# Fitting a helical minibinder to the ATP synthase epsilon chain

This site on the ATP synthase epsilon chain, from a Terrabacteria group bacterium, posed a mixed chemical problem. Its strands expose greasy side chains among hydroxyl groups, charges and polar backbone, and a binder has to cover the grease without stranding the polar groups.

Target sequence: MAKIHCRIITPQKLYREFDSDILTIETTEGQRGILPNHMPLVASLVIGKLSSVLDGEREEYAITGGLFYFRENKAEILVDAIESKEEIDLARAEQAKNRAEERIQHKREDIDLRRAEVALKKALNRIRVSKL

Starting 79-residue minibinder: MSEEEEEIPEEQKELQEKWADIIRRILKEAVAEGSENPEQALRNLRSARRWLSLLEVFDEEGKEKLLEEIEEVEREVAS

This is the structural model for those sequences.
């Protein structure tokens, strides 16, 4: 049975390399399921989750954006930050959420507001993924 | 340890070369797709440019060269 060969790469390291029966990604154009023999694809990833299933075992990850490159059953997943469900510290994610919310309430400049909104999205994503 | 004063660890150089290789593959896909779906190709090139900006560490000349390559493909796709 065909598998997808996956590499998740951050600016600092090769985070993980593994096989998968199906990948689920969240892109700028919506959620996509990627199966073996899927046509070549380049997609921009949003702040969201990445899911992988191998032989019935599901892995969940919180990502902060990136690029997805797929060709000939190989997936290269370039992310600026990633945590697995098990790596997420829920208490720290809640603190990050609270800080971002406070920044939004007290900021008057568009750039600071945009940065606070992105920080809030990242914190909410980590909280969501930690509870799956 | 003597390697702590090395400018860039060998492992880090290899990783960044892999980043560069992947970016060039994305450029090839954008050229191939640009005639049929230029808006998609341009979105992916914009993402590649953003991702390239995350390479902070070792080879500024190589990074600038990749940026020029992205810009050339953007012009080709937009024409």

Every structure here was modelled, and every verdict on binding came from a prediction rather than a measurement. All mutations were in the binder, and the starting design was the first lead.

## Step 1: L15E + Q40G + R43H

Computed binding went down sharply. In helix 1, L15 had rested against the target's Q12 and K13, while R43 in helix 2 had formed a salt bridge with target E29, which Q40 only grazed. Losing both a greasy contact and a charge pair may have hurt, but the variant had no reliable pose to inspect.

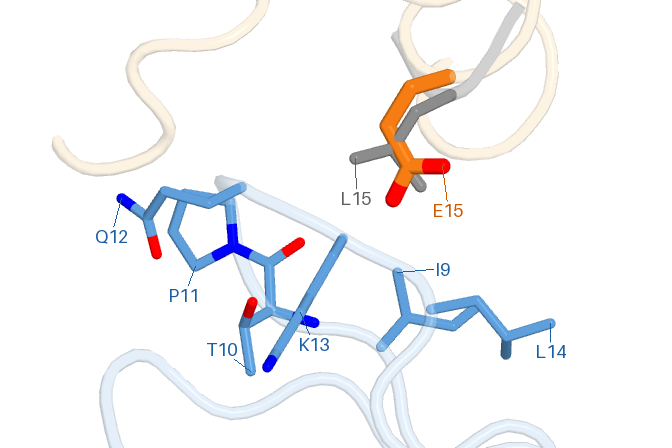
L15E on the earlier pose near target Q12 and K13, with the old side chain gray, the new one orange and target residues blue. Dashes in these pictures mark polar contacts in a single prediction; only those that persist from model to model count as bonds in the text.

## Step 2: I22L + R25Q + N44D

This variant scored far below the current lead and could not be placed with confidence. I22 had touched target E76 and L78, R25 had lain against target Y69, and N44 had hydrogen-bonded to the target's V42 backbone. Aspartate lacks asparagine's side-chain hydrogen-bond donor, one possible cause.

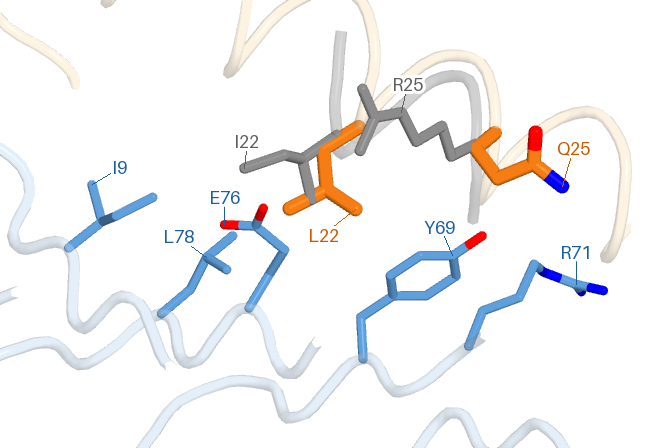
I22L and R25Q beside target Y69, E76 and L78.

## Step 3: Q12H + I22T + S47R

Predicted binding fell steeply, leaving no trustworthy pose. Binder Q12 had made no steady contact, but S47 in helix 2 had hydrogen-bonded to target S44 and touched L67. Arginine was probably too long there, and threonine offered target L78 less grease than I22 had.

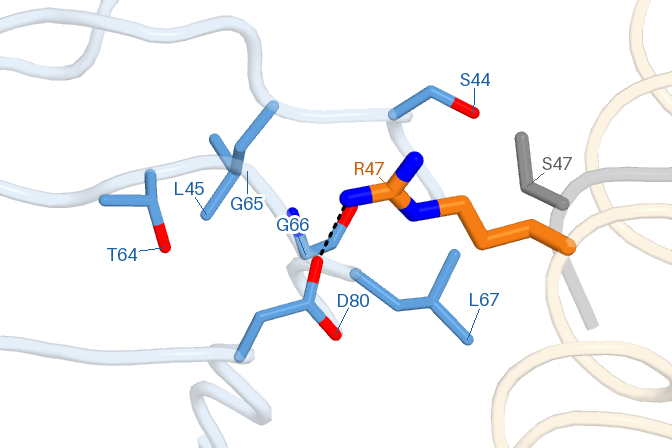
S47R near target S44, G66 and L67.

## Step 4: I26A + E29L + S47T

Computed binding went up by a large margin, making this the current lead. Binder E29 had touched target V42 and paired with R71. Leucine gave up that salt bridge but spread across target P40, L41, V42 and Y69. T47 kept the hydrogen bond to target S44 and added contact with G66, while A26 largely withdrew from target V42 and Y69.

Trimming one side chain may have let its neighbours settle closer, though no mutation could be credited alone.

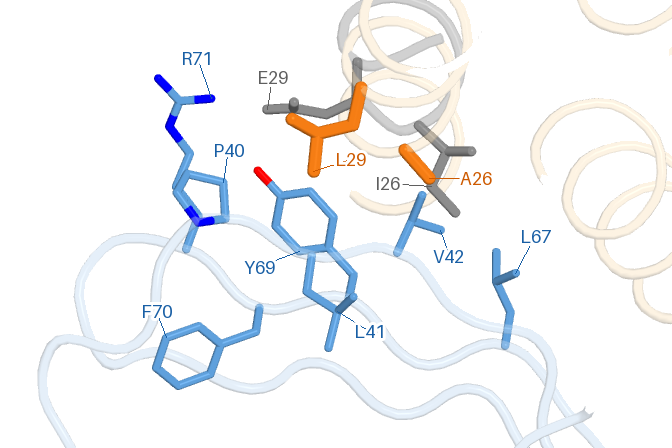
E29L and I26A facing target P40, L41, V42 and Y69.

## Step 5: I23F + Q40E + W51F

The design scored far below the current lead. W51 in helix 2 had spanned target I9, T10, P11, L78 and V79, hydrogen-bonding to the V79 backbone. Phenylalanine cannot make that bond, and it sat on target G66, L67 and L78 instead. F23 swapped target L78 for L67, and E40 lost touch with target E29, perhaps through charge repulsion.

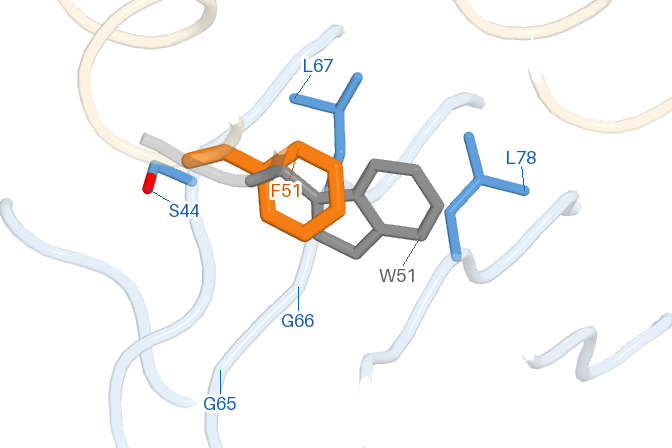
W51F near target G66, L67 and L78, with the old binder laid onto the new pose.

## Step 6: L15R + R43Q + A48F

Computed binding went down heavily, and no dependable pose emerged. Glutamine could not reproduce R43's salt bridge with target E29. R15 would have brought positive charge near target K13, and F48 a large ring where alanine had just brushed target L67.

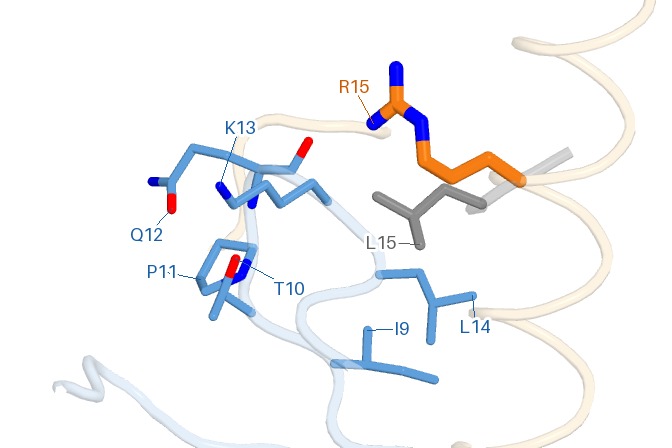
L15R laid onto the earlier pose beside target Q12 and K13.

## Step 7: I22V + N44W + L55R

These mutations scored far below the current lead, with the placement unresolved. N44 had hydrogen-bonded to the target's V42 backbone and to both backbone and side chain of S44, a network tryptophan was unlikely to fit. Greasy contacts were also altered, from I22 to target L78 and from loop residue L55 to target P11.

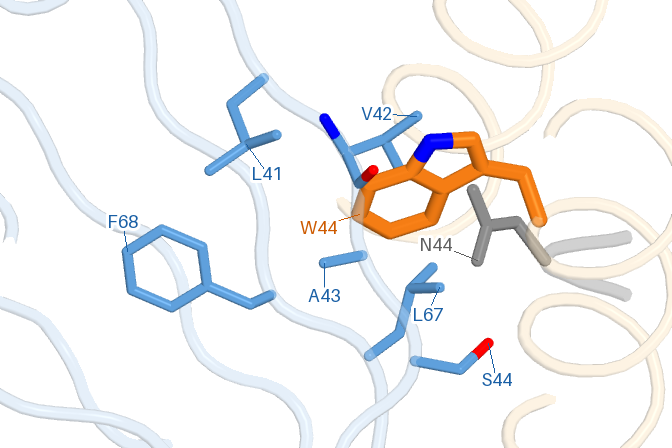
N44W on the earlier pose, next to target V42, A43 and S44.

## Step 8: L29S + N44R + W51V

Predicted binding dropped a long way. Serine and valine offered much less surface than L29 had given the patch around target V42, or W51 the one around L78. Arginine probably overfilled N44's site, although there was no credible pose to check.

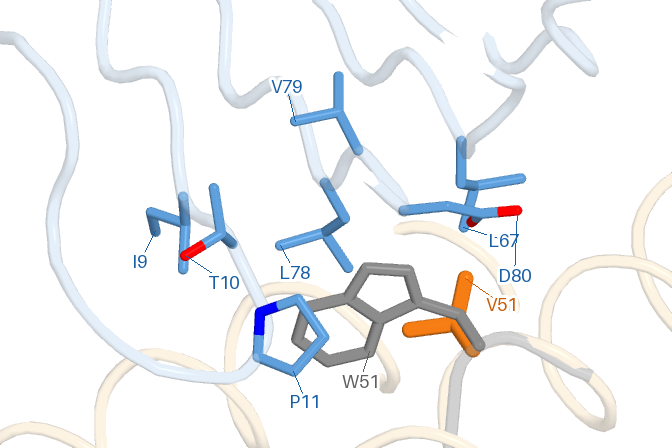
W51V laid onto the earlier pose near target P11, L78 and V79.

## Step 9: L15I + I22Y + R25V

Computed binding went down markedly. The binder shifted, with I15 meeting target I9, P11, K13 and L14, and Y22 hydrogen-bonding to target E76. V25 touched target L67 and Y69 but lacked R25's salt bridge to E76. Binder I23 also left target L78, and L29 left P40, so the new contacts may have come at the expense of the overall fit.

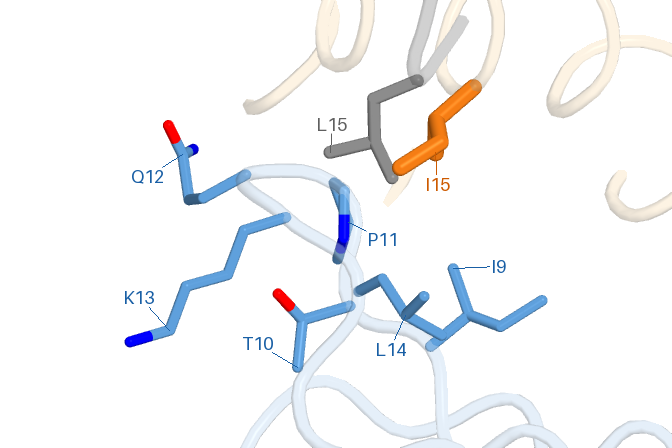
L15I beside target I9, P11, K13 and L14.

## Step 10: I22L + L29I + R50Y

The variant scored far below the current lead and had no convincing pose. Tyrosine removed the charge that paired R50, in helix 2, with target D80. The other swaps kept their greasiness but changed their branching, possibly spoiling the fit against target L78 and V42.

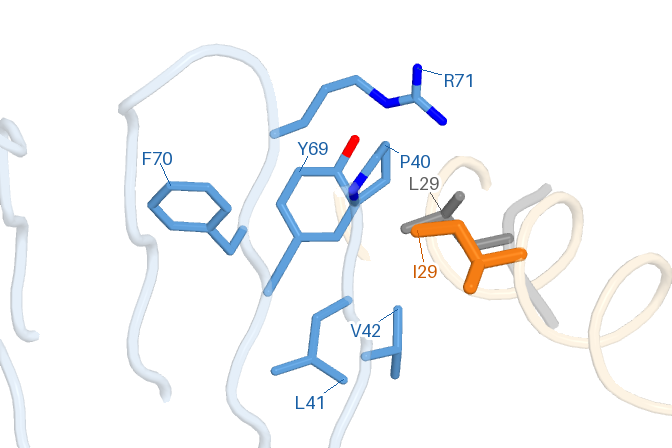
L29I facing target P40, L41, V42 and Y69.

## Step 11: E33Q + W51M

Computed binding went up, and this became the current lead. E33 in helix 1 had only skimmed target V42, whereas glutamine hydrogen-bonded to its backbone. M51 lost tryptophan's hydrogen bond but nestled against target G66, L78 and V79, and binder W19 gained contact with target I9 and T10. A flexible chain may have suited this spot better than the rings or the short valine tried earlier.

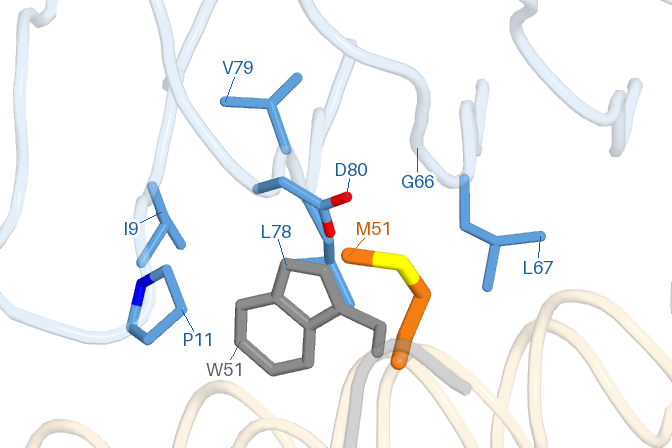
W51M among target G66, L78 and V79.

## Step 12: N44F + T47L + A48Y

Predicted binding sank far below the current lead's, with no reliable pose. Neither phenylalanine nor leucine could supply the hydrogen bonds that N44 and T47 had made to target S44. All three side chains also grew, probably crowding helix 2 against the target.

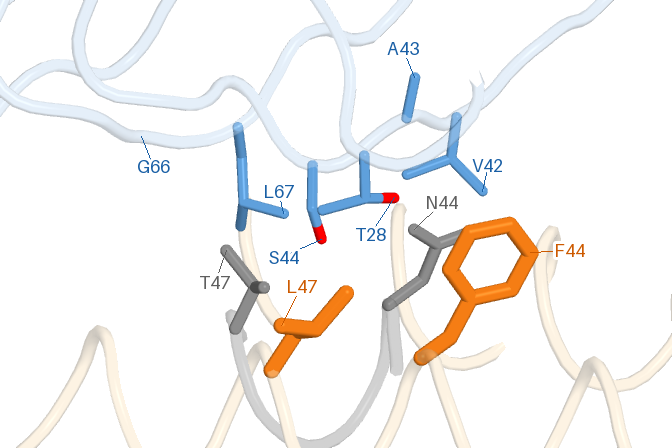
N44F and T47L near target V42, S44 and L67.

## Step 13: L15A + L29H

Computed binding held about level, so the current lead stayed. A15 lost target I9 but kept K13. H29 gave up target L41 and V42, retained P40 and hydrogen-bonded to Y69 and R71. Polar contacts may have compensated for the lost packing.

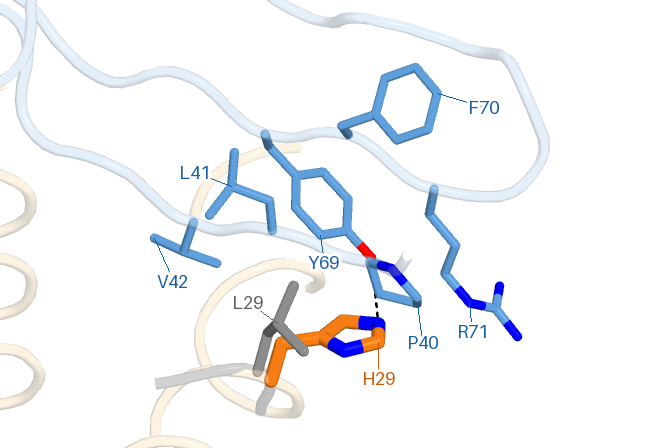
L29H beside target P40, Y69 and R71.

## Step 14: Q33E + Q40E + L54R

This variant scored about even with the current lead and was not kept. In helix 2, R54 retained leucine's contact with target P11 and formed a salt bridge with D80. Against that, E40 sat near the like-charged target E29, and E33 lost the hydrogen bond to target V42. The effects may have cancelled, or each may have been small.

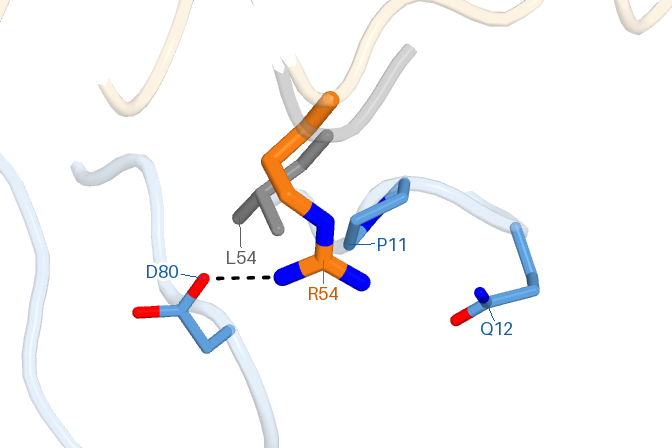
L54R next to target P11 and D80.

## Step 15: L15E + I22Q + A26M

Computed binding went down drastically, and the pose became uncertain. Polar side chains replaced L15 and I22, which had covered the target's greasy I9 and L78. Methionine also restored bulk where A26 had sat against target V42, possibly holding helix 1 away.

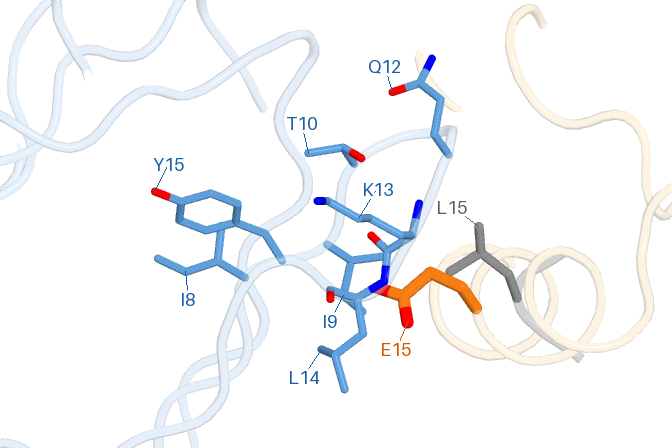
L15E laid onto the earlier pose near target I9 and K13.

## Step 16: W19M + A30M + V73A

The design scored above the current lead and replaced it. In helix 1, M19 kept tryptophan's contacts with target I9, T10, P11 and L78, while M30 reached V42 and L67 where alanine had only grazed V42. Binder I22 and A26 gained target Y69, and I23 regained L78, suggesting a snugger helix. Position 73 in helix 3 had no steady target contact before or after, so the contacts could not explain any part it played.

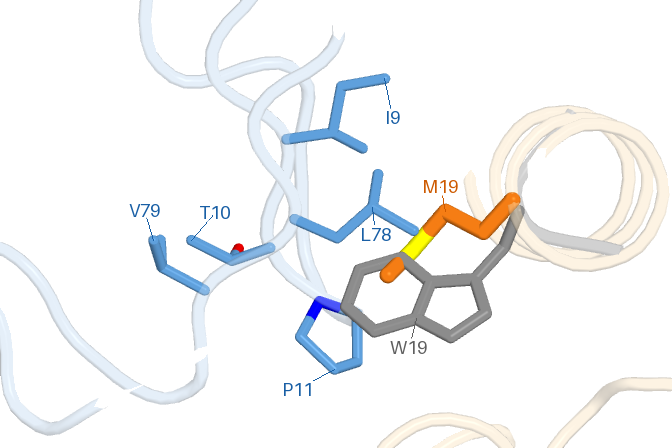
W19M against target I9, T10, P11 and L78.

## Step 17: K18E + L29E + Q40A

Computed binding was essentially unchanged, and the current lead stood. In helix 1, E18 turned a like-charge encounter with target R7 into a salt bridge. Binder E29 kept target P40 and V42 but lost L41 and Y69, and A40 nearly let go of the target's E29. The new charge pair may have offset the thinner packing.

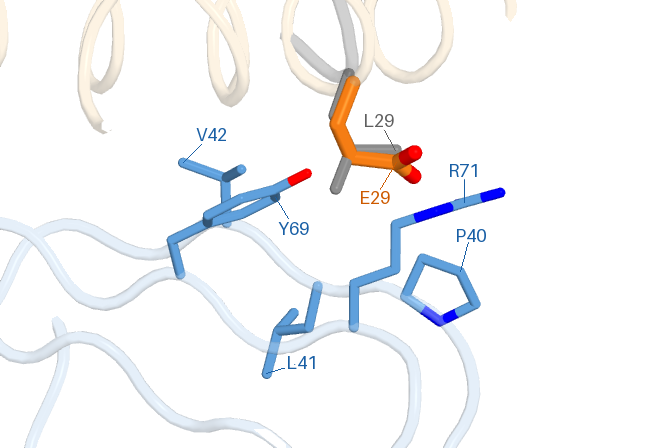
L29E facing target P40, L41, V42 and Y69.

## What this target wants

The best design came from step 16 and carried W19M + I26A + E29L + A30M + E33Q + S47T + W51M + V73A. Its modelled interface was confident, and its predicted binding was far above the start's.

Final sequence: MSEEEEEIPEEQKELQEKMADIIRRALKLMVAQGSENPEQALRNLRTARRMLSLLEVFDEEGKEKLLEEIEEAEREVAS

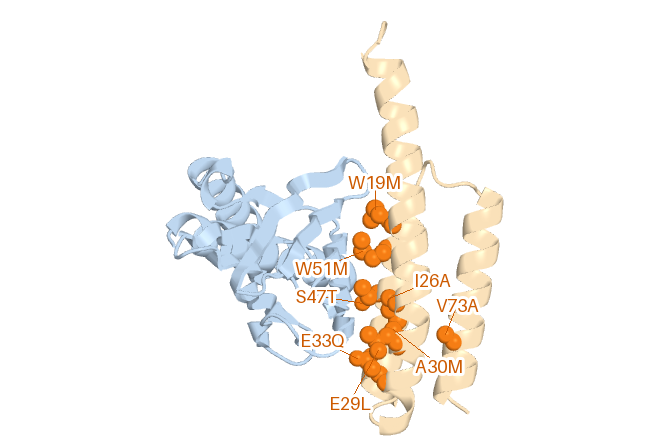
The final complex, with the target pale blue, the binder pale orange and side chains that differ from the start as orange spheres.

The predictions favored nonpolar, non-aromatic side chains over the target's I9, P11, V42, L67, Y69 and L78: methionine at binder positions 19, 30 and 51, isoleucine at 22 and 23, and a small alanine at 26. Position 29 worked with leucine, but histidine and glutamate were tolerated alongside other changes.

They also favored compact hydrogen-bonding residues, N44 and T47, facing target S44, with binder R43 and R50 pairing with target E29 and D80.

The changes to avoid were replacing I22 or N44, putting a charge at 15, or adding large side chains at 47 or 48. Every such variant scored far lower, though each carried other mutations that may have shared the blame.